# Side-chain recognition between a minibinder and an HTH crp-type domain-containing protein

The target is an HTH crp-type domain-containing protein.

Target sequence: MQMNVLEERDFNFHKVWLQHLVNSLDGISNQRLRLAFWIIDHLDRENKLTMTQRAIAKESGMSYQTVSRTMRALQEGTPAFLVKINSGAYRVNPDVIWKGSYSNRMGICYEYRSEQEKGPQEG

Starting binder sequence: MSIKEFLKEIRERLKKLEERIKEVNDDWTVSDFRELADEALELAVAIIERVKDMSPEEKDEADRLHFRLYKVYTFFSRRLREAERRLQ

A model of the two together, with the target as the first chain:
């Protein structure tokens, strides 16, 4: 059984993920990686996390102050680890990690870049 | 320590952590889960700290090891959180 060229490129997506993760964390800390791992574990299949920061703190067992500070840092990396869509929703950069189907990734990459360019939607 | 020796140590410790997943039982405590989650996280951080020194081939292996560590961490972290909630 042979994989096509596109599947091989997506199969290698993981190694790009590590380098981009390193860059997106902008300095290594136990708390940043802990929160990043927690977020990845709770994404839906469009790389979205629909939770407020207070809910994240409650469910992860981290203090609200730590979550707030760390979430801000994760948005400011180069490349960013995630983007804030609004006060209760975030999307993880699909160039860092992707949890969805192969066919949906490019559409979500487009949405992520649009969300990144627009900034958070006003409430 | 060279990157090759470093990655070998990571492989060995990760294999032991993955074996510990199979040994989980109802007698395990918050302390048991915390210790193993903490080790997985420490190894994941150590990989990230050394990425800049790795060749492309070494980065490929590090990437795979890091993902396995994420899975191990998540397994024990979920059980740690559940055990902590039972104490509340």
């Amino acid at each position: 059984m042979q994989m096509n060229v596109l599947e091989e490129r997506d199969f290698n997506f993981h190694k790009v993920w590590l380098q981009h993760l390193v860059n997106s964390l902008d300095g290594i800390s136990n708390q940043r990686l802990r929160l990043a791992f927690w977020i990845i574990d709770h994404l839906d299949r469009e790389n979205k996390l629909t939770m407020t920061q207070r809910a994240i703190a409650k469910e992860s067992g981290m203090s609200y102050q730590t979550v707030s500070r760390t979430m801000r840092a994760l948005q400011e990396g180069t490349p960013a680890f995630l983007v804030k869509i609004n006060s209760g929703a975030y999307r993880v950069n699909p160039d860092v990690i992707w949890k969805g189907s192969y066919s949906n990734r490019m559409g979500i990459c487009y949405e992520y870049r649009s969300e990144q360019e627009k900034g958070p939607q006003e409430g | 320590m060279s990157i090759k020796e470093f990655l070998k140590e990571i492989r060995e410790r990760l294999k032991k952590l993955e074996e510990r997943i199979k040994e989980v039982n109802d007698d395990w405590t918050v302390s048991d889960f915390r210790e193993l989650a903490d080790e997985a996280l420490e190894l994941a951080v150590a990989i990230i700290e050394r990425v800049k020194d790795m060749s492309p081939e070494e980065k490929d292996e590090a990437d795979r090891l890091h993902f396995r560590l994420y899975k191990v961490y998540t397994f024990f972290s979920r059980r740690l959180r559940e055990a902590e909630r039972r104490l509340q």

Nothing here rests on measured binding; every structure and every effect is predicted.

## Helices 2 and 3 at target F37

Consider A44I/R85W as the first trial. The binder's A44, on helix 2, rests against target F37, while its R85, on helix 3, grazes target E59. The pair is predicted to worsen binding greatly, and no reliable bound arrangement emerges. A branched isoleucine may crowd the space beside the target's ring, though the bulky tryptophan could equally be responsible.

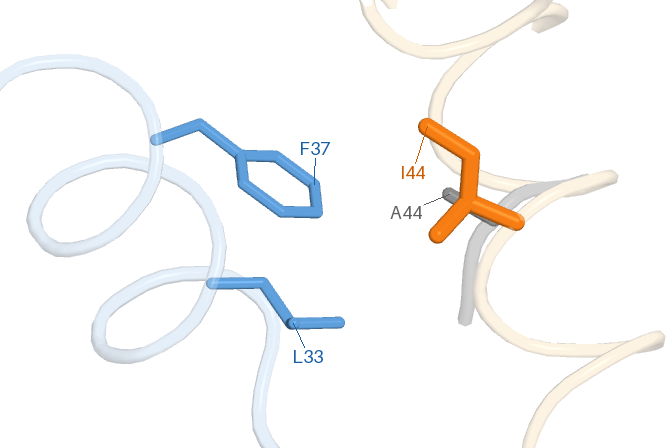
A44I beside target L33 and F37, with the old side chain in gray, the new one in orange and target residues in blue. Only one of the repeated predictions is pictured each time, with dashes for its possible hydrogen bonds; the discussion ignores those that don't recur across predictions.

The binder is next changed by A62G/Y73H/R81M, all on helix 3. A62 brushes target L18, Y73 lies against target F37, and R81 hydrogen-bonds to the backbone of target K58 and E59. What follows for predicted binding is severe impairment, with the binder's placement uncertain. Methionine's side chain cannot donate hydrogen bonds, histidine offers less nonpolar surface and glycine tends to loosen helices, so each may contribute.

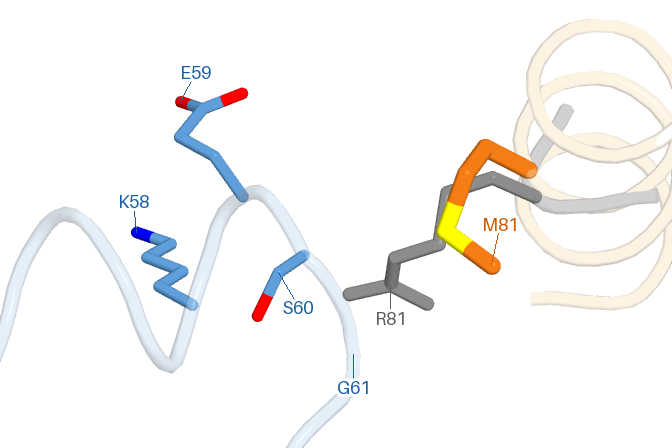
R81M with target K58, E59, S60 and G61.

Consider L41F/D63S. The binder's L41 nestles among target N30, L33, R34 and F37, and its D63 touches target L18. Relative to the running best, still the starting design, computed affinity is sharply lowered. No dependable complex is found. The site may suit leucine's shape better than a flat ring, but serine's effect cannot be separated out.

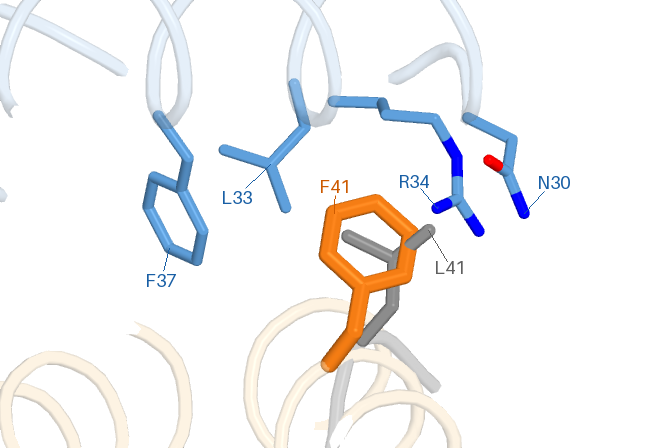
L41F among target N30, L33, R34 and F37.

## The nonpolar face from target L18 to F37

The next trial is I48L/D63E/S77V. On the binder, I48 meets target V22, I28 and L33, D63 touches target L18, and S77 has no lasting partner. Versus the running best, this variant is predicted to be the stronger binder, and all three mutations are carried forward.

L48 keeps the old contacts and adds target L21. E63 still touches target L18, hydrogen-bonds to its backbone and forms a salt bridge with target K15, while V77 makes no steady contact. Leucine's different branching and glutamate's longer reach plausibly improve the fit without changing either position's chemical character.

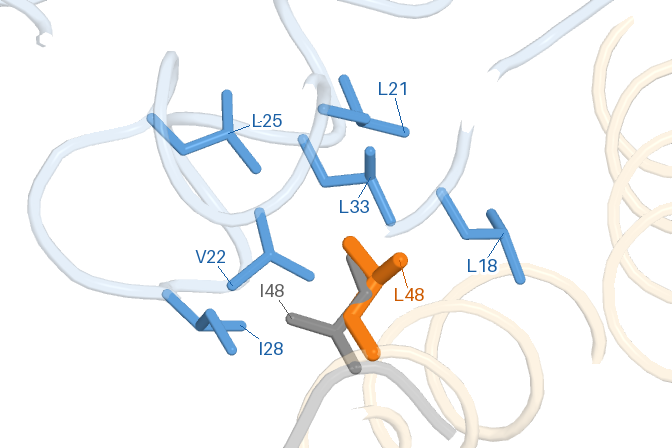
I48L with target L18, L21, V22, L25, I28 and L33.

V45A/Y70D/R78E alters the binder's V45, which touches target N30 and L33, its Y70, which covers target F37, I40 and D41 and hydrogen-bonds to that aspartate's backbone, and its R78, which forms a salt bridge with the same aspartate. With these mutations in place, the target is predicted to be engaged far worse than by the running best. The binder finds no convincing position. Lost nonpolar surface and new negative charges near target D41 are likely causes.

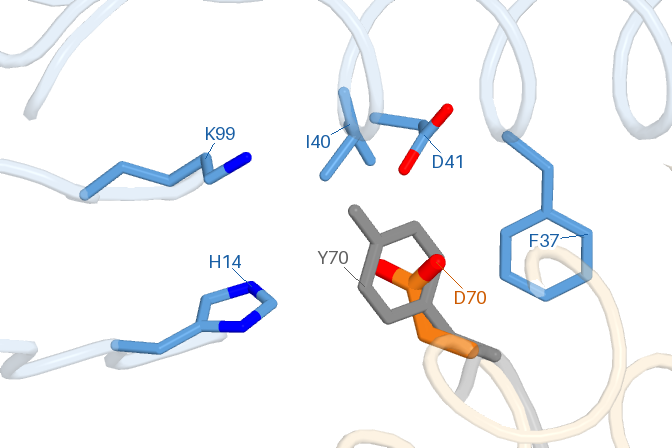
Y70D with target H14, F37, I40, D41 and K99.

Consider A44W/H66I/Y73E. All three original binder residues touch target F37, and H66 also meets target L18. The set is expected to worsen binding.

W44 spreads over target L33, R34 and F37, I66 retains only target F37, and E73 forms a salt bridge with target R34. However, the binder shifts, and its L41 loses target L33, R34 and F37. The tryptophan seems to take the leucine's place, illustrating how new contacts can come at the expense of existing ones.

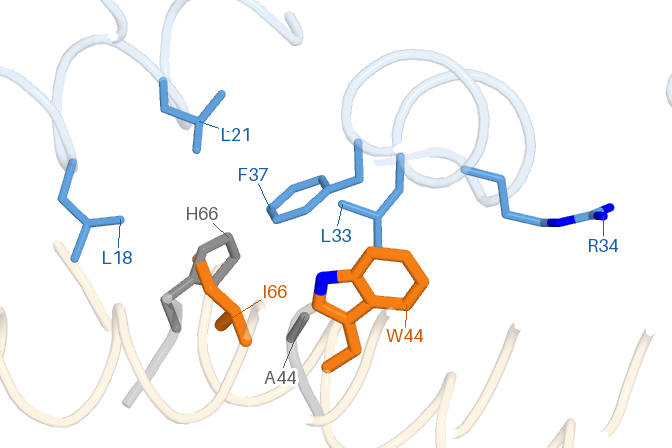
H66I and A44W with target L18, L21, L33, R34 and F37.

The binder is changed by V45Q/Y73D, replacing the valine against target N30 and L33 and the tyrosine against target F37. The predicted consequence is heavy impairment, and no trustworthy complex results. Both mutations put polar groups against largely nonpolar surface, where they would probably shed water without adequate compensation.

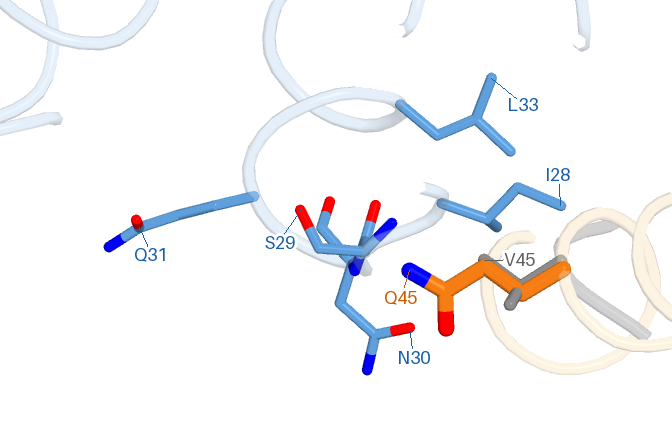
V45Q, laid onto the earlier design's pose, with target I28, S29, N30, Q31 and L33.

Consider A44F/L48M/Y70F. The binder's A44 touches target F37, its L48 meets target L21, V22, I28 and L33, and its Y70 lies over target F37, I40 and D41 with a backbone hydrogen bond to the last. Relative to the running best, predicted affinity falls steeply.

F44 reaches target L21 as well as F37, but M48 touches only target V22 and L25, and binder V45 loses target N30 and L33. F70 keeps its packing but lacks the hydroxyl for hydrogen bonding. Disturbed helix 2 packing and the missing bond may both matter, and a new salt bridge from binder D38 to target R34 does not make up the loss.

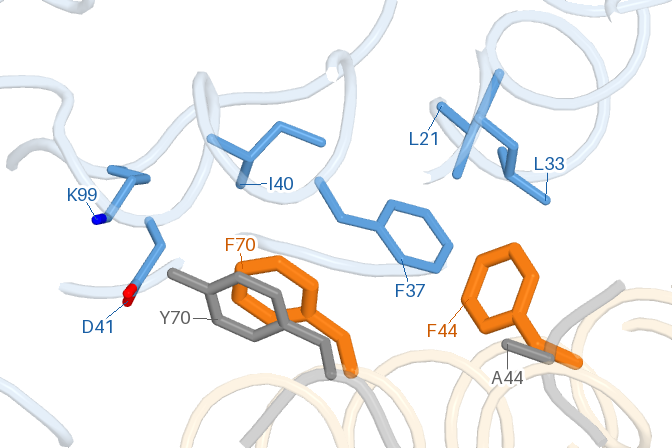
Y70F and A44F with target L21, L33, F37, I40, D41 and K99.

## Contacts at target H14, R34, D41 and E59

F67H/R81E replaces the binder's ring against target H14 and its arginine bonded to the backbone of target K58 and E59. Versus the running best, the variant is probably a much weaker binder, with no well-defined binding mode. Glutamate cannot donate hydrogen bonds to backbone carbonyls and may be repelled by target E59. The histidine's share is unknown.

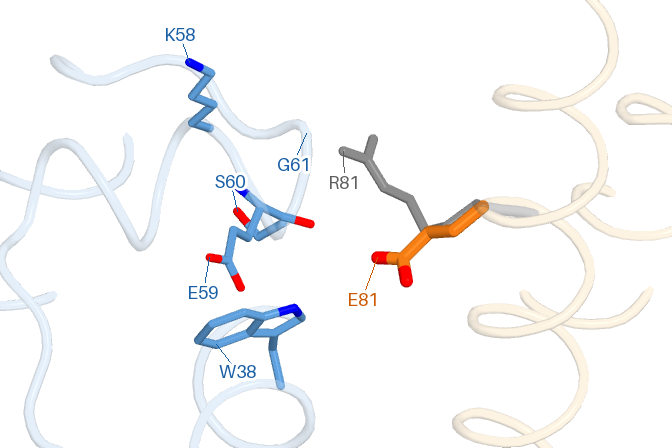
R81E, laid onto the earlier design's pose, with target W38, K58, E59, S60 and G61.

L41Y/R78H changes the binder's leucine among target N30, L33, R34 and F37, together with the arginine paired with target D41. With both in place, modelled engagement of the target is far poorer than for the running best. Again the binder cannot be placed with confidence. Tyrosine may fit the leucine's site badly, as suspected for phenylalanine, and the shorter, mostly neutral histidine is unlikely to preserve the salt bridge.

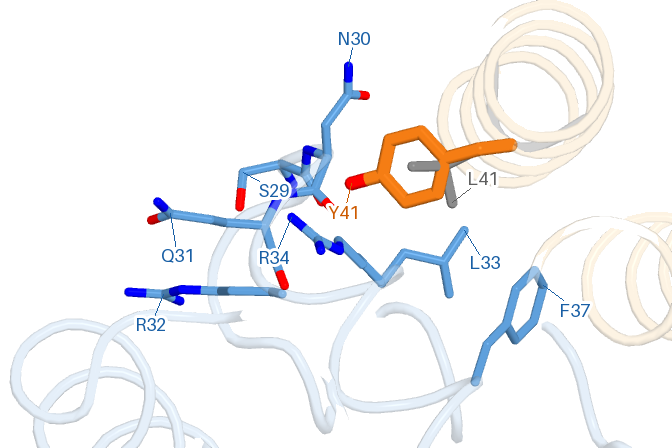
L41Y, laid onto the earlier design's pose, with target S29, N30, Q31, R32, L33, R34 and F37.

Consider H66M/F67Y. The binder's H66 sits between target L18 and F37, and its F67 leans on target H14. The pair is predicted to improve binding, and the running best now includes both mutations.

M66 and Y67 keep their predecessors' partners. Elsewhere, binder V45 regains target I28 and binder K71 meets target L6, while binder L48 loses target L21. These contacts alone hardly explain the gain. Flexible, nonpolar methionine may suit its hydrophobic neighbors better than histidine does, but tyrosine could also contribute.

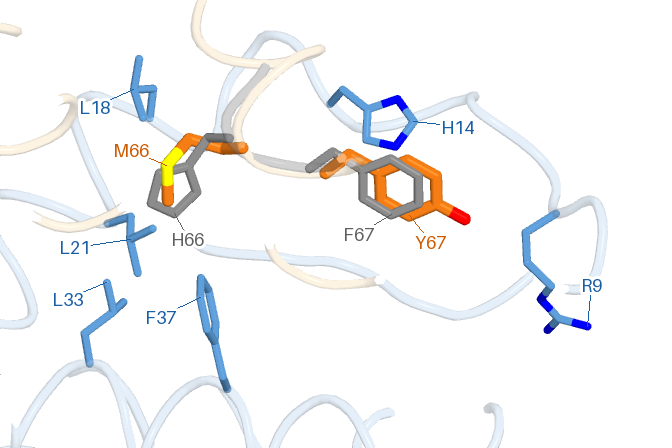
H66M and F67Y with target R9, H14, L18, L21, L33 and F37.

The binder is changed by L41T/E49Q/R81V. Its L41 contacts target N30, L33, R34 and F37, its E49 lies against target I28, and its R81 bonds to the backbone of target K58 and E59. What follows in the prediction is a large impairment.

The binder moves on the target. T41 retains only target N30, Q49 just skims target I28, and V81 has no steady partner. Binder M66 also loses target F37. Shortening side chains at widely separated points probably loosens the whole arrangement.

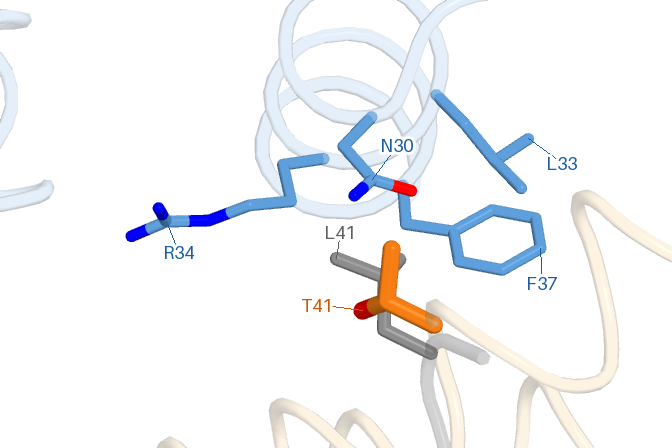
L41T with target N30, L33, R34 and F37.

Consider E42A/R81V. The binder's E42 has no persistent target contact, whereas its R81 holds the backbone of target K58 and E59. Relative to the running best, computed affinity is lowered. Neither new residue makes a steady contact. The lost hydrogen bonds are the likelier cause, although an indirect effect of E42A cannot be excluded.

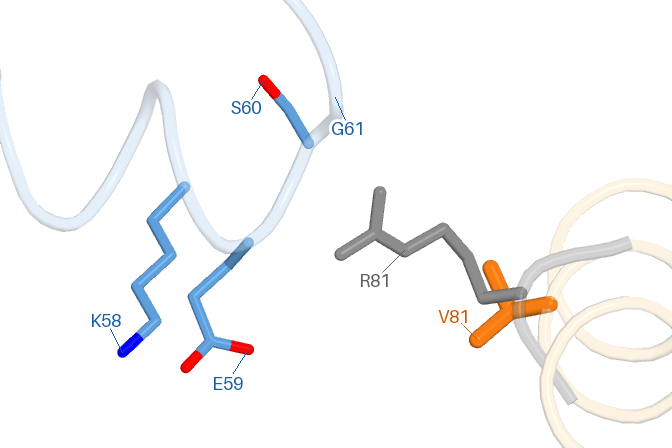
R81V with target K58, E59, S60 and G61.

## Along helix 3

D60N/M66L alters the binder's D60, which has no regular partner, and its M66, between target L18 and F37. Versus the running best, the variant is probably an equally good binder, and it is not adopted.

N60 likewise lacks a partner. L66 only brushes target V16, L18, L21 and F37, binder E63 lets go of target L18, and binder K71 loses target L6. The contacts do not explain the unchanged result, though leucine does preserve methionine's nonpolar character.

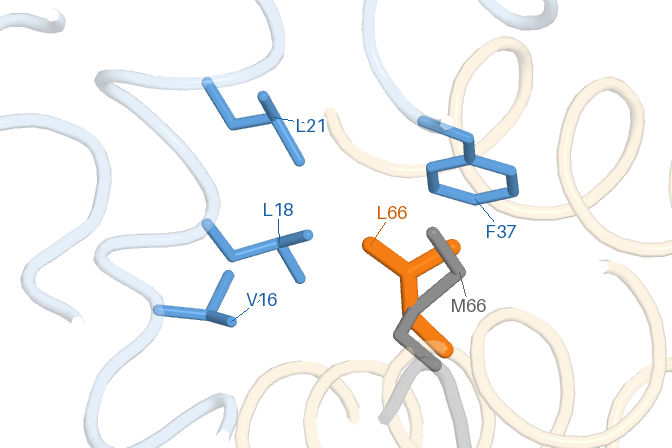
M66L with target V16, L18, L21 and F37.

Y73R/R78E/R81K replaces the binder's tyrosine on target F37, its arginine paired with target D41 and its arginine on the backbone of target K58 and E59. With these in place, the target is expected to be engaged much less well than by the running best.

R73 brings positive charge close to target R34, E78 loses the salt bridge, and K81 merely grazes target H42. Repulsion and lost polar bonds probably combine. Lysine retains arginine's charge but here does not reproduce its hydrogen bonds.

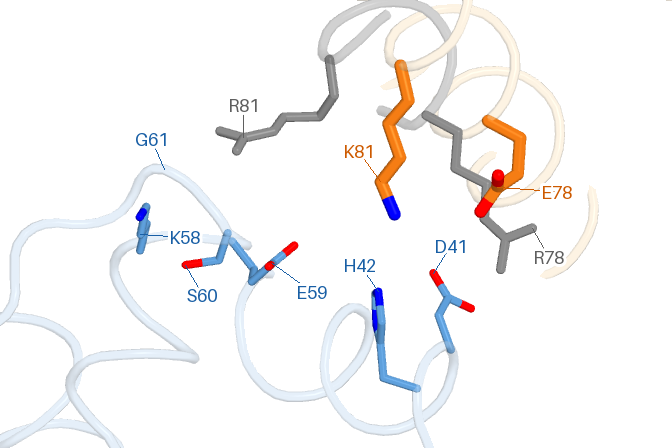
R81K and R78E with target D41, H42, K58, E59, S60 and G61.

Consider A62I/Y67R. The binder's A62 is in marginal contact with target L18, and its Y67 rests on target H14. The pair is predicted to weaken binding.

I62 packs more fully against target L18, but binder E63 loses its hydrogen bond to that residue's backbone. R67 only skims target F13 and H14, and binder K71 loses target L6. Giving up the aromatic contact may cost more than the isoleucine supplies, or the isoleucine may itself disturb its neighbor.

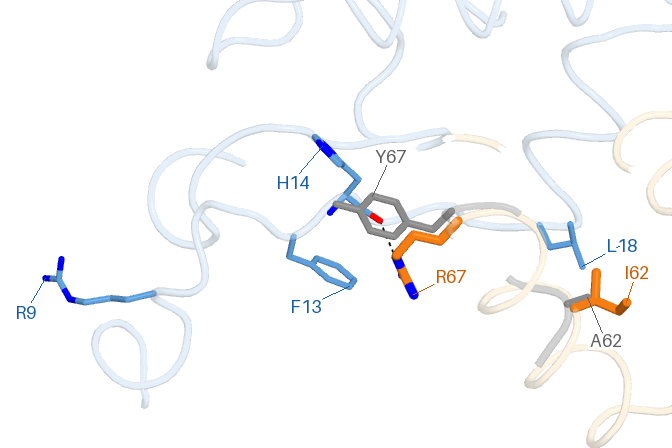
Y67R and A62I with target R9, F13, H14 and L18.

## Around target L6 and N30

The binder is changed by I21L/E82D. Its I21, on helix 1, touches target L6, and its E82 has no stable partner. What follows for predicted binding is essentially no net effect, so the running best stands. Neither new residue holds the target, and binder K71 also leaves target L6, suggesting that this peripheral contact contributes little.

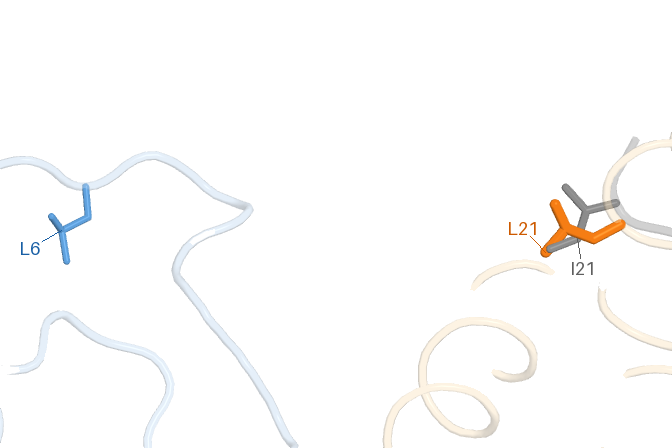
I21L with target L6.

Consider L41T/R81V, which replaces the binder's leucine among target N30, L33, R34 and F37 and its arginine at the backbone of target K58 and E59. Relative to the running best, modelled affinity is greatly lowered.

The binder shifts, T41 keeps only target R34, and V81 lightly touches target E59, S60 and G61. E49Q is therefore not needed for the large loss seen earlier. Since R81V costs less when paired with E42A, the small, polar threonine probably adds a substantial penalty by leaving the leucine's site underfilled.

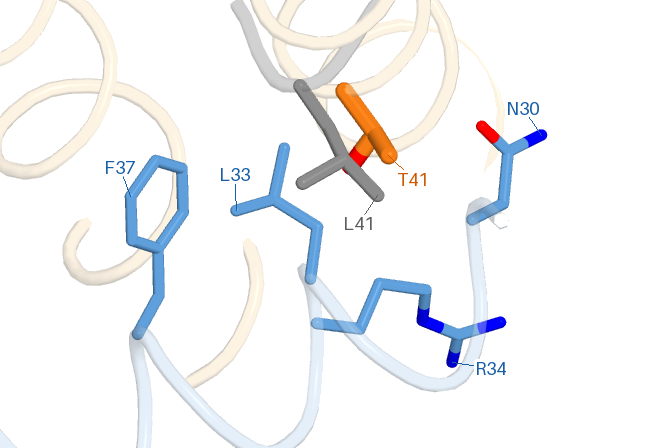
L41T among target N30, L33, R34 and F37.

## The interface as a whole

The best design carries I48L/D63E/H66M/F67Y/S77V. It is predicted to bind far better than the starting design, with a confidently modelled interface.

Final binder sequence: MSIKEFLKEIRERLKKLEERIKEVNDDWTVSDFRELADEALELAVAILERVKDMSPEEKDEAERLMYRLYKVYTFFVRRLREAERRLQ

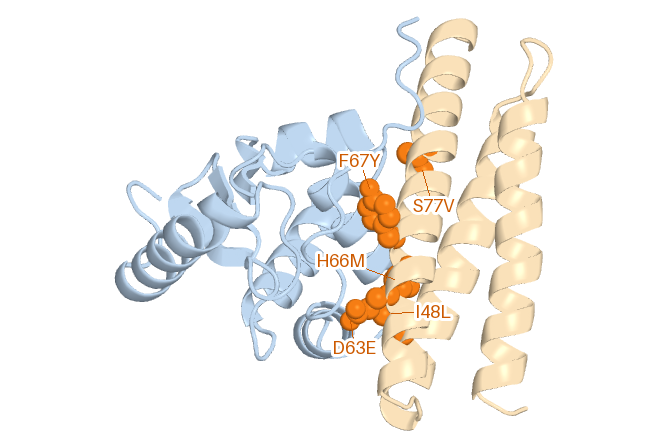
The final complex, with the target in pale blue, the binder in pale orange and side chains that differ from the start as orange spheres.

Because the mutations come in groups, preferences at single positions remain inferences. The predictions favor a closely fitted nonpolar surface over target L18, V22, I28, L33 and F37. On the binder, this means leucine at 41 and 48, a small alanine at 44, valine at 45, methionine or leucine at 66 and tyrosine at 73.

Around that core, they favor an aromatic residue at binder position 67 against target H14, and glutamate at 63 reaching the backbone of target L18, although its salt bridge with target K15 is not evident in the final model. Binder Y70 combines packing with hydrogen bonding at target D41, binder R78 supplies that aspartate's countercharge, and binder R81 donates hydrogen bonds to the backbone of target K58 and E59. Contact with target L6 appears dispensable.

The predictions disfavor variants with rings or threonine at binder position 41, added bulk at 44, charged residues at 73, acids at 70 or 78, or any tested replacement for arginine at 81.